A binder for this site has to bury nonpolar side chains while accommodating the polar and charged groups that lie among them, on a surface built from helices, strands and loops. The target is the transcriptional regulator LacI/GalR-like sensor domain-containing protein from Pseudoroseomonas oryzae, and the binder is a 63-residue minibinder with three helices.

Target sequence: MVLTGDAHLPQSITLLRQARLPVVESWIFSAPIIDMAVGFDLGAAAFAMGRHLIARGYRHIGYAGYAPAENSRFLERQQGFQRALREARLSDDLLFHAEERSGFRGGRLALEALRMREPRLDAIFCSTDVFAAGLIFECQRHGIRVPVDLAVAGYGDFEIAAEIVPRLSTVRTRGYEIGQAAARLILDRAEGREAPARYDVGHELVLRESS

Starting binder sequence: MSEKEALIEALAVLEMELLQYIGGIEYNEEKFKEIKEELEKMTLEEAIEEFGRVHDLFQQYAQ

All structures and binding outcomes here are computed predictions, and none comes from an experiment. Each step edits the running best and is compared with it. Residues belong to the binder unless identified as the target's.

## Step 1: R53Y and A62M

The predicted effect of R53Y and A62M, both in helix 3, is positive. Met62 keeps the backbone hydrogen bond from Ala62 to target Arg73 and also reaches target Trp27. Tyr53, like the arginine before it, only grazes target Tyr176. Methionine lying against an indole ring is a plausible source of the gain, although neither edit is tested alone. Both are carried forward.

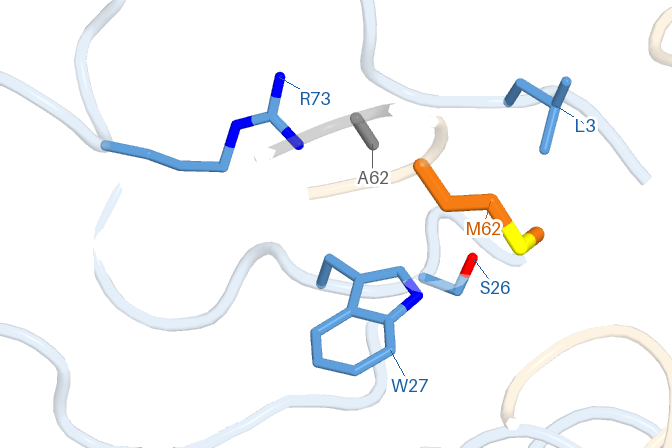
A62M with target Leu3, Ser26, Trp27 and Arg73; in the close-ups, old side chains are gray, new ones orange and target residues blue. Each close-up shows one of several predicted models, with close polar atoms joined by dashes; the description keeps to bonds found in a majority of the models.

## Step 2: Q59D and M62I

With Q59D and M62I in helix 3, the design is predicted to bind more weakly. Asp59 retains the hydrogen bond to target Thr173 and adds one to target Trp27, but gives up glutamine's contact with target Phe158. Ile62 still meets target Trp27 but lacks the backbone hydrogen bond to target Arg73. Either loss could contribute, and both edits are dropped.

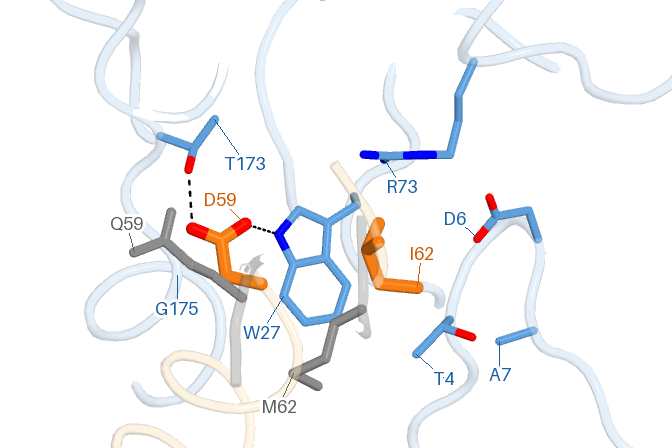
M62I and Q59D with nearby target residues, including Trp27, Arg73, Thr173 and Gly175.

## Step 3: E49D

E49D in helix 3 leaves predicted binding about the same. Glu49 hydrogen-bonds to target Tyr176 and Gln180, whereas the shorter aspartate reaches only the glutamine. The bond to the tyrosine therefore seems to contribute little. Glu49 stays.

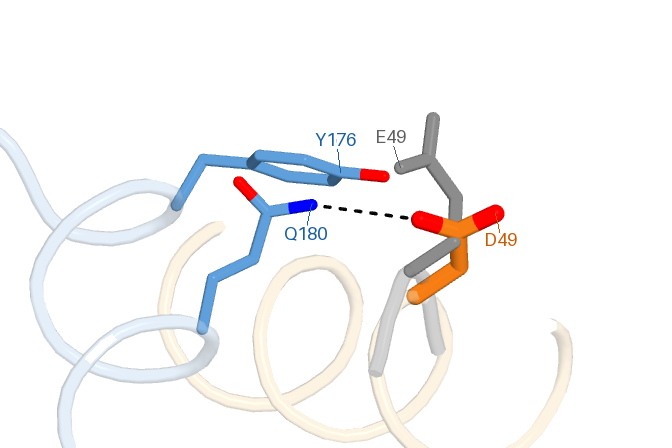
E49D beside target Tyr176 and Gln180.

## Step 4: V13K and Q63D

V13K in helix 1 and Q63D at the C-terminus are together expected to reduce affinity. Lys13 rests against target Met1, which valine hardly reaches. Asp63 forms salt bridges with target Arg73 and Arg77 but loses glutamine's contacts with target Trp27 and Phe158. The charge pairs may not repay the lost packing, or the lysine may carry its own cost. Neither edit is kept.

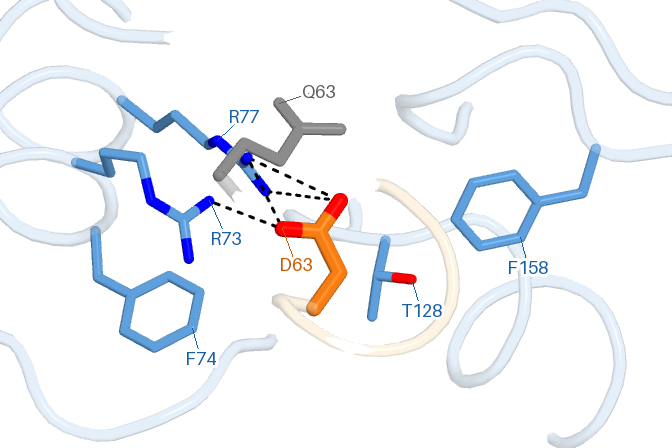
Q63D with target Arg73, Phe74, Arg77, Thr128 and Phe158, the old binder superposed on the new pose.

## Step 5: G52E and M62D

The helix 3 edits G52E and M62D have a strongly negative predicted effect. The binder cannot be placed reliably, so its new contacts are unknown. In the running best, Gly52 lies close to target Gly175, Tyr176, Gly179 and Gln180, and Met62 leans on target Trp27. Glutamate may crowd the first site, and aspartate may be a poor partner for the indole at the second. Both are discarded.

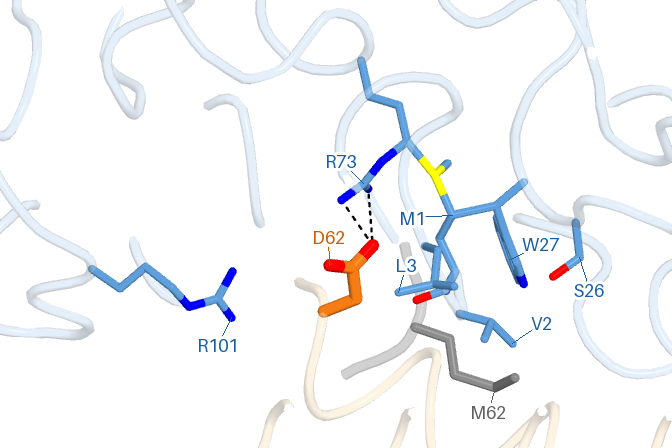
M62D among target residues that include Ser26, Trp27, Arg73 and Arg101.

## Step 6: L7W and Q59Y

A design carrying L7W in helix 1 and Q59Y in helix 3 is predicted to bind far more weakly. No dependable binding geometry emerges. Leu7 had fitted against target Ala183, Ile186 and Leu187, while Gln59 had contacted target Trp27 and Phe158 and hydrogen-bonded to target Thr173. Either aromatic replacement may be too bulky, and the running best stands.

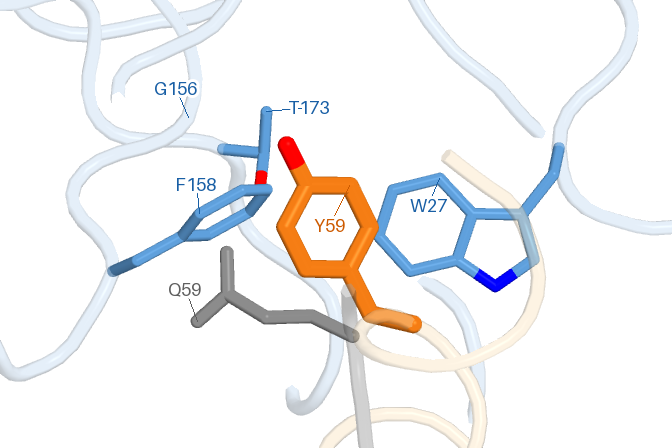
Q59Y with target Trp27, Gly156, Phe158 and Thr173.

## Step 7: Y21R

Y21R in helix 1 is expected to enhance affinity. Tyr21 lies against target Arg101 and hydrogen-bonds to it, whereas Arg21 only brushes target Leu3, Thr4, Ala7 and Leu9. These light contacts do not explain the gain. Elsewhere, Val13 now meets target Ser12 and Leu16, and Ala10 leaves target Met1, suggesting that helix 1 settles into a better position. The edit joins the running best.

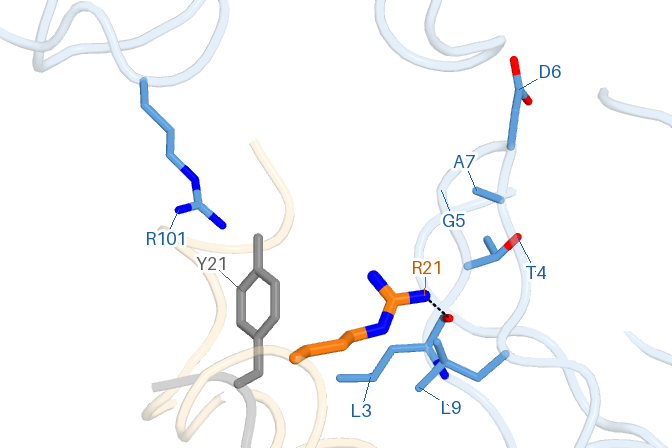
Y21R with target Leu3 through Ala7, Leu9 and Arg101.

## Step 8: Q63W

The predicted effect of Q63W, at the last residue, is roughly neutral. Glutamine hydrogen-bonds to target Arg77 and touches target Phe158. Tryptophan loses that bond but spreads over a wider surface that includes target Trp27, Phe40, Leu42 and Tyr155. The added packing may merely offset the polar loss. Gln63 is retained.

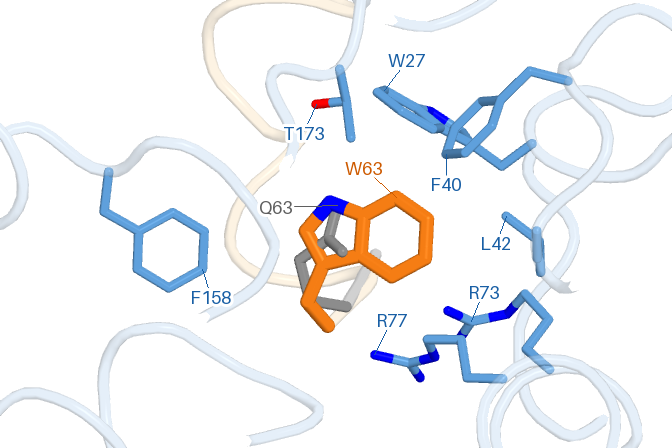
Q63W amid target Trp27, Phe40, Leu42, Arg73, Arg77, Phe158 and Thr173.

## Step 9: F58L

After F58L in helix 3, the binder is predicted to bind more tightly. Phe58 has no consistent partner in the running best, but Leu58 nestles against target Leu3, probably because the smaller aliphatic side chain fits there more easily. Helix 1 also exchanges some contacts, with Ala10 reaching target Ile186 and Glu17 hydrogen-bonding to target Ser12. Leu58 is carried forward.

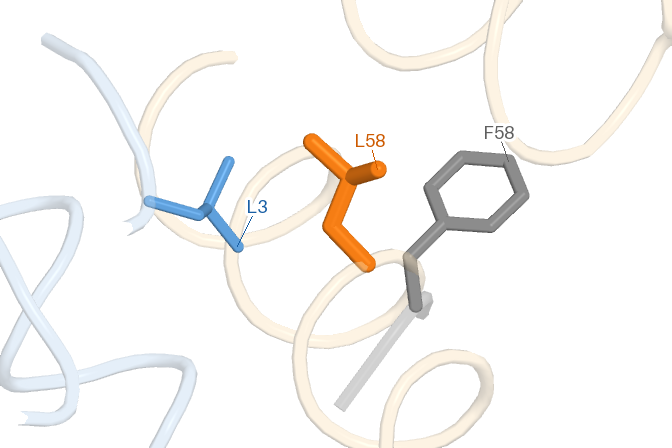
F58L next to target Leu3.

## Step 10: V13R

V13R in helix 1 is expected to reduce affinity sharply. Valine sits against target Ser12, Leu15 and Leu16, while arginine abandons this patch for target Met1. Glu9 and Ala10 lose contacts too. A long, charged side chain appears ill suited to the leucine-rich surface and may displace the helix. Val13 remains.

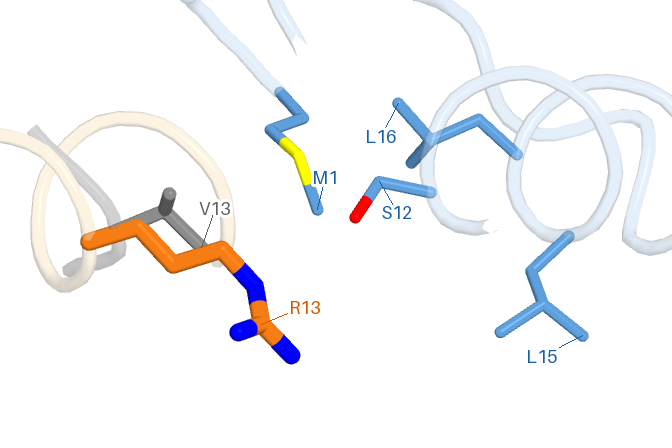
V13R with target Met1, Ser12, Leu15 and Leu16.

## Step 11: A6M and Y27Q

For A6M in helix 1 with Y27Q in the following loop, the predicted effect is strongly negative. Ala6 makes only glancing contacts, and methionine engages target Pro22 and Ala190. Gln27, however, loses tyrosine's hold on target Gln11 and Leu15, and Glu9 and Ala10 again lose contacts. Added bulk at position 6 or loss of the ring could be responsible. Neither edit is adopted.

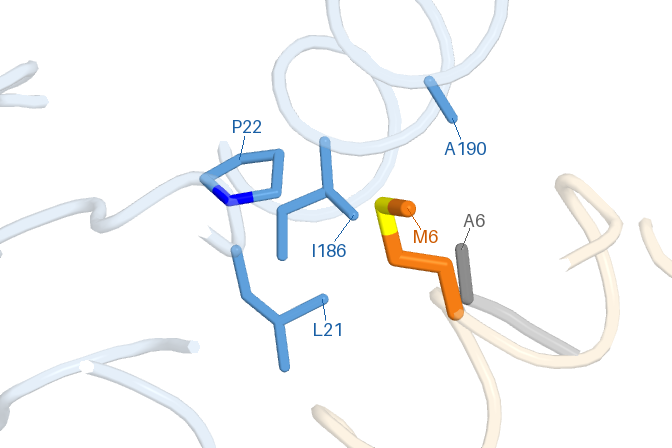
A6M near target Leu21, Pro22, Ile186 and Ala190.

## Step 12: Y27F and F51V

Much weaker binding is predicted when the loop edit Y27F accompanies F51V in helix 3. Phe27 preserves the contacts with target Gln11 and Leu15. Val51 still touches target Gly179 and Ala183 but falls short of target Met1 and Ile186. This suggests an underfilled hydrophobic site, though a role for the missing tyrosine hydroxyl cannot be excluded. The pair is rejected.

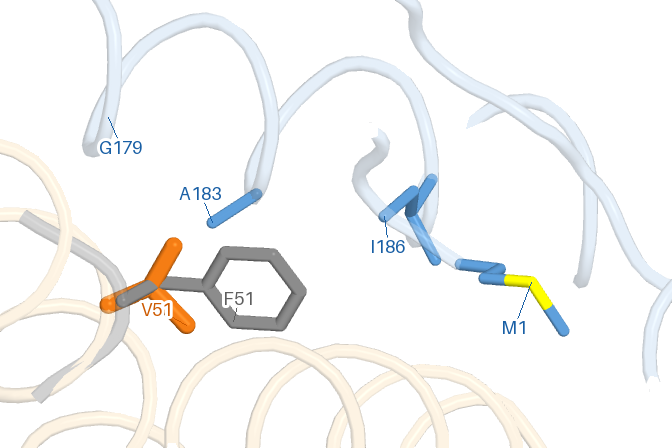
F51V with target Met1, Gly179, Ala183 and Ile186.

## Step 13: G52K

G52K in helix 3 has a large negative predicted effect. The binder's placement becomes uncertain, as it does with glutamate here in step 5. Gly52 faces the target helix around Gly179 at close range, and poor outcomes with both charges point more to a lack of room than to electrostatics. Glycine stays.

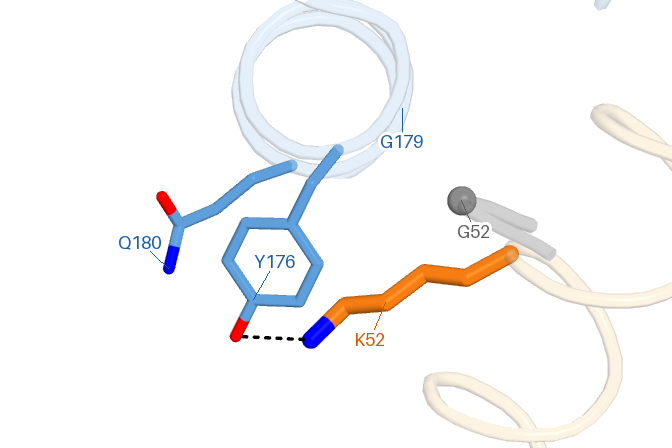
G52K with target Tyr176, Gly179 and Gln180.

## Step 14: Q60N

Expected affinity is essentially unchanged by Q60N in helix 3. Both amides contact target Phe158, so the difference in length seems unimportant. A new salt bridge between Arg21 and target Asp6 brings no evident net benefit. The running best keeps Gln60.

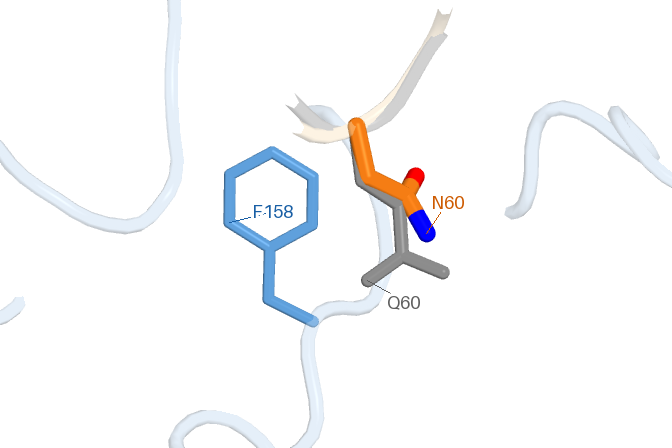
Q60N beside target Phe158.

## Step 15: E3K

With E3K near the start of helix 1, the design is predicted to bind far more weakly. Both residues touch target Leu187 and Glu191, and lysine turns a like-charge pairing with the latter into a salt bridge, so local chemistry does not explain the result. Farther along the helix, Val13 loses target Ser12 and Leu16, and Glu9 loses target Ala19. That rearrangement may outweigh the charge pair. Glu3 is retained.

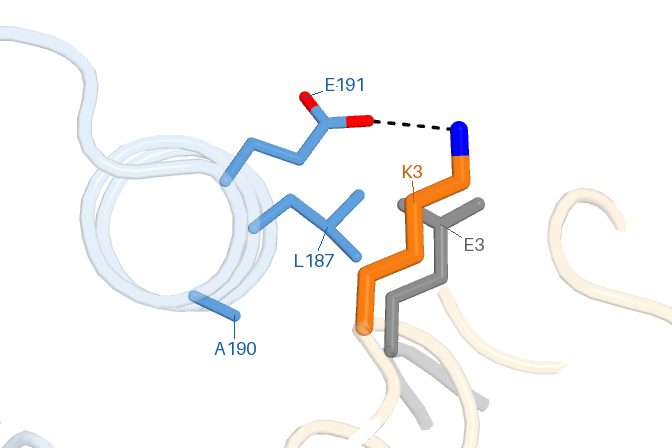
E3K with target Leu187, Ala190 and Glu191.

## Step 16: Y27V and Y61E

Y27V in the loop and Y61E in helix 3 are expected to reduce affinity greatly. Val27 fails to maintain contact with target Gln11 and Leu15, and Glu61 lacks the backbone hydrogen bond from Tyr61 to target Arg101. As in step 11, losing the ring at position 27 coincides with a large decline, but a second edit again clouds the cause. Both edits are set aside.

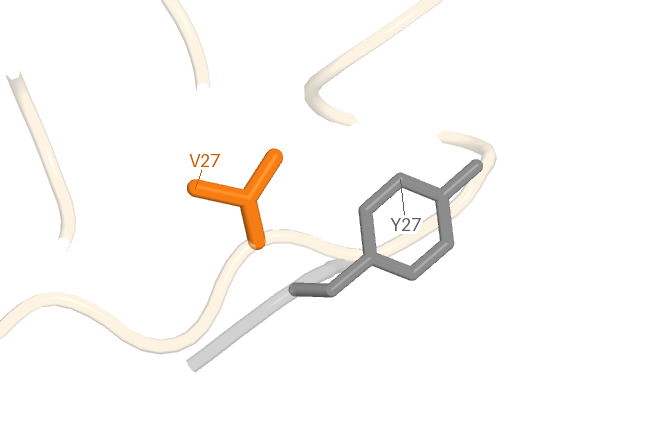
Y27V with the old binder superposed on the new pose and no target residue near enough to draw.

## Step 17: E9A and E17A

The predicted effect of E9A and E17A, both in helix 1, is strongly negative. Glu9 lies along target Ala19 and Leu21, whereas Ala9 makes only faint contacts. Glu17 touches target Leu9 and hydrogen-bonds to target Ser12, while Ala17 meets target Ala7 instead. The glutamates probably supply reach and, at position 17, a hydrogen-bond acceptor that alanine lacks. Neither edit is kept.

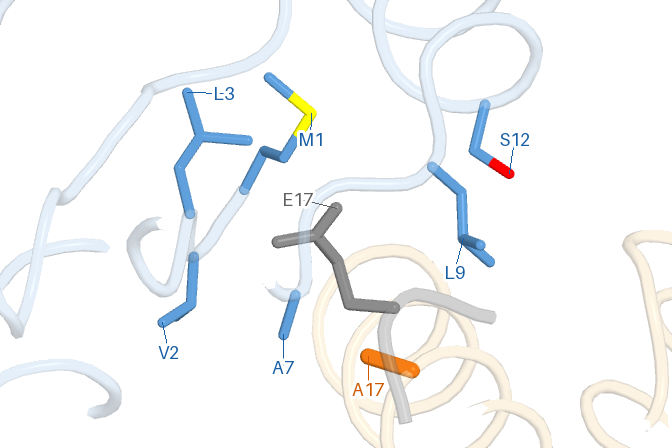
E17A with target Met1, Val2, Leu3, Ala7, Leu9 and Ser12.

## What the predictions favor

The best design overall comes from step 9. It carries Y21R, R53Y, F58L and A62M, has a confidently modelled interface, and is predicted to bind far more tightly than the starting design.

Final binder sequence: MSEKEALIEALAVLEMELLQRIGGIEYNEEKFKEIKEELEKMTLEEAIEEFGYVHDLLQQYMQ

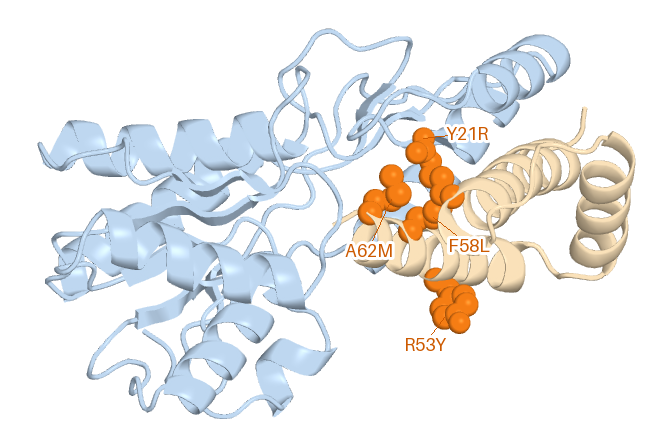
The final complex, with the target in pale blue, the binder in pale orange and the side chains changed by Y21R, R53Y, F58L and A62M as orange spheres.

Along helix 3, the predictions favor a large hydrophobe at position 51 against target Met1 and Ile186, glycine at 52, and leucine at 58 beside target Leu3. They also favor keeping Gln59 and Met62 against target Trp27, although the evidence for positions 51, 59 and 62 comes from paired edits. Leu44 and Ile48 cover target Leu187, and His55 hydrogen-bonds to target Ser26, but these positions are untested. Positions 49, 60 and 63 each tolerate a substitution without gain.

On helix 1 and its following loop, the predictions favor compact, nonpolar Val13 against target Leu15 and Leu16, and arginine over tyrosine at 21. Paired edits also support Leu7, the glutamates at 9 and 17, and an aromatic ring at 27. They argue against long, charged side chains at 13 or 52, and against adding salt bridges at the binder's ends, as with Lys3 or Asp63, when existing packing is lost in exchange.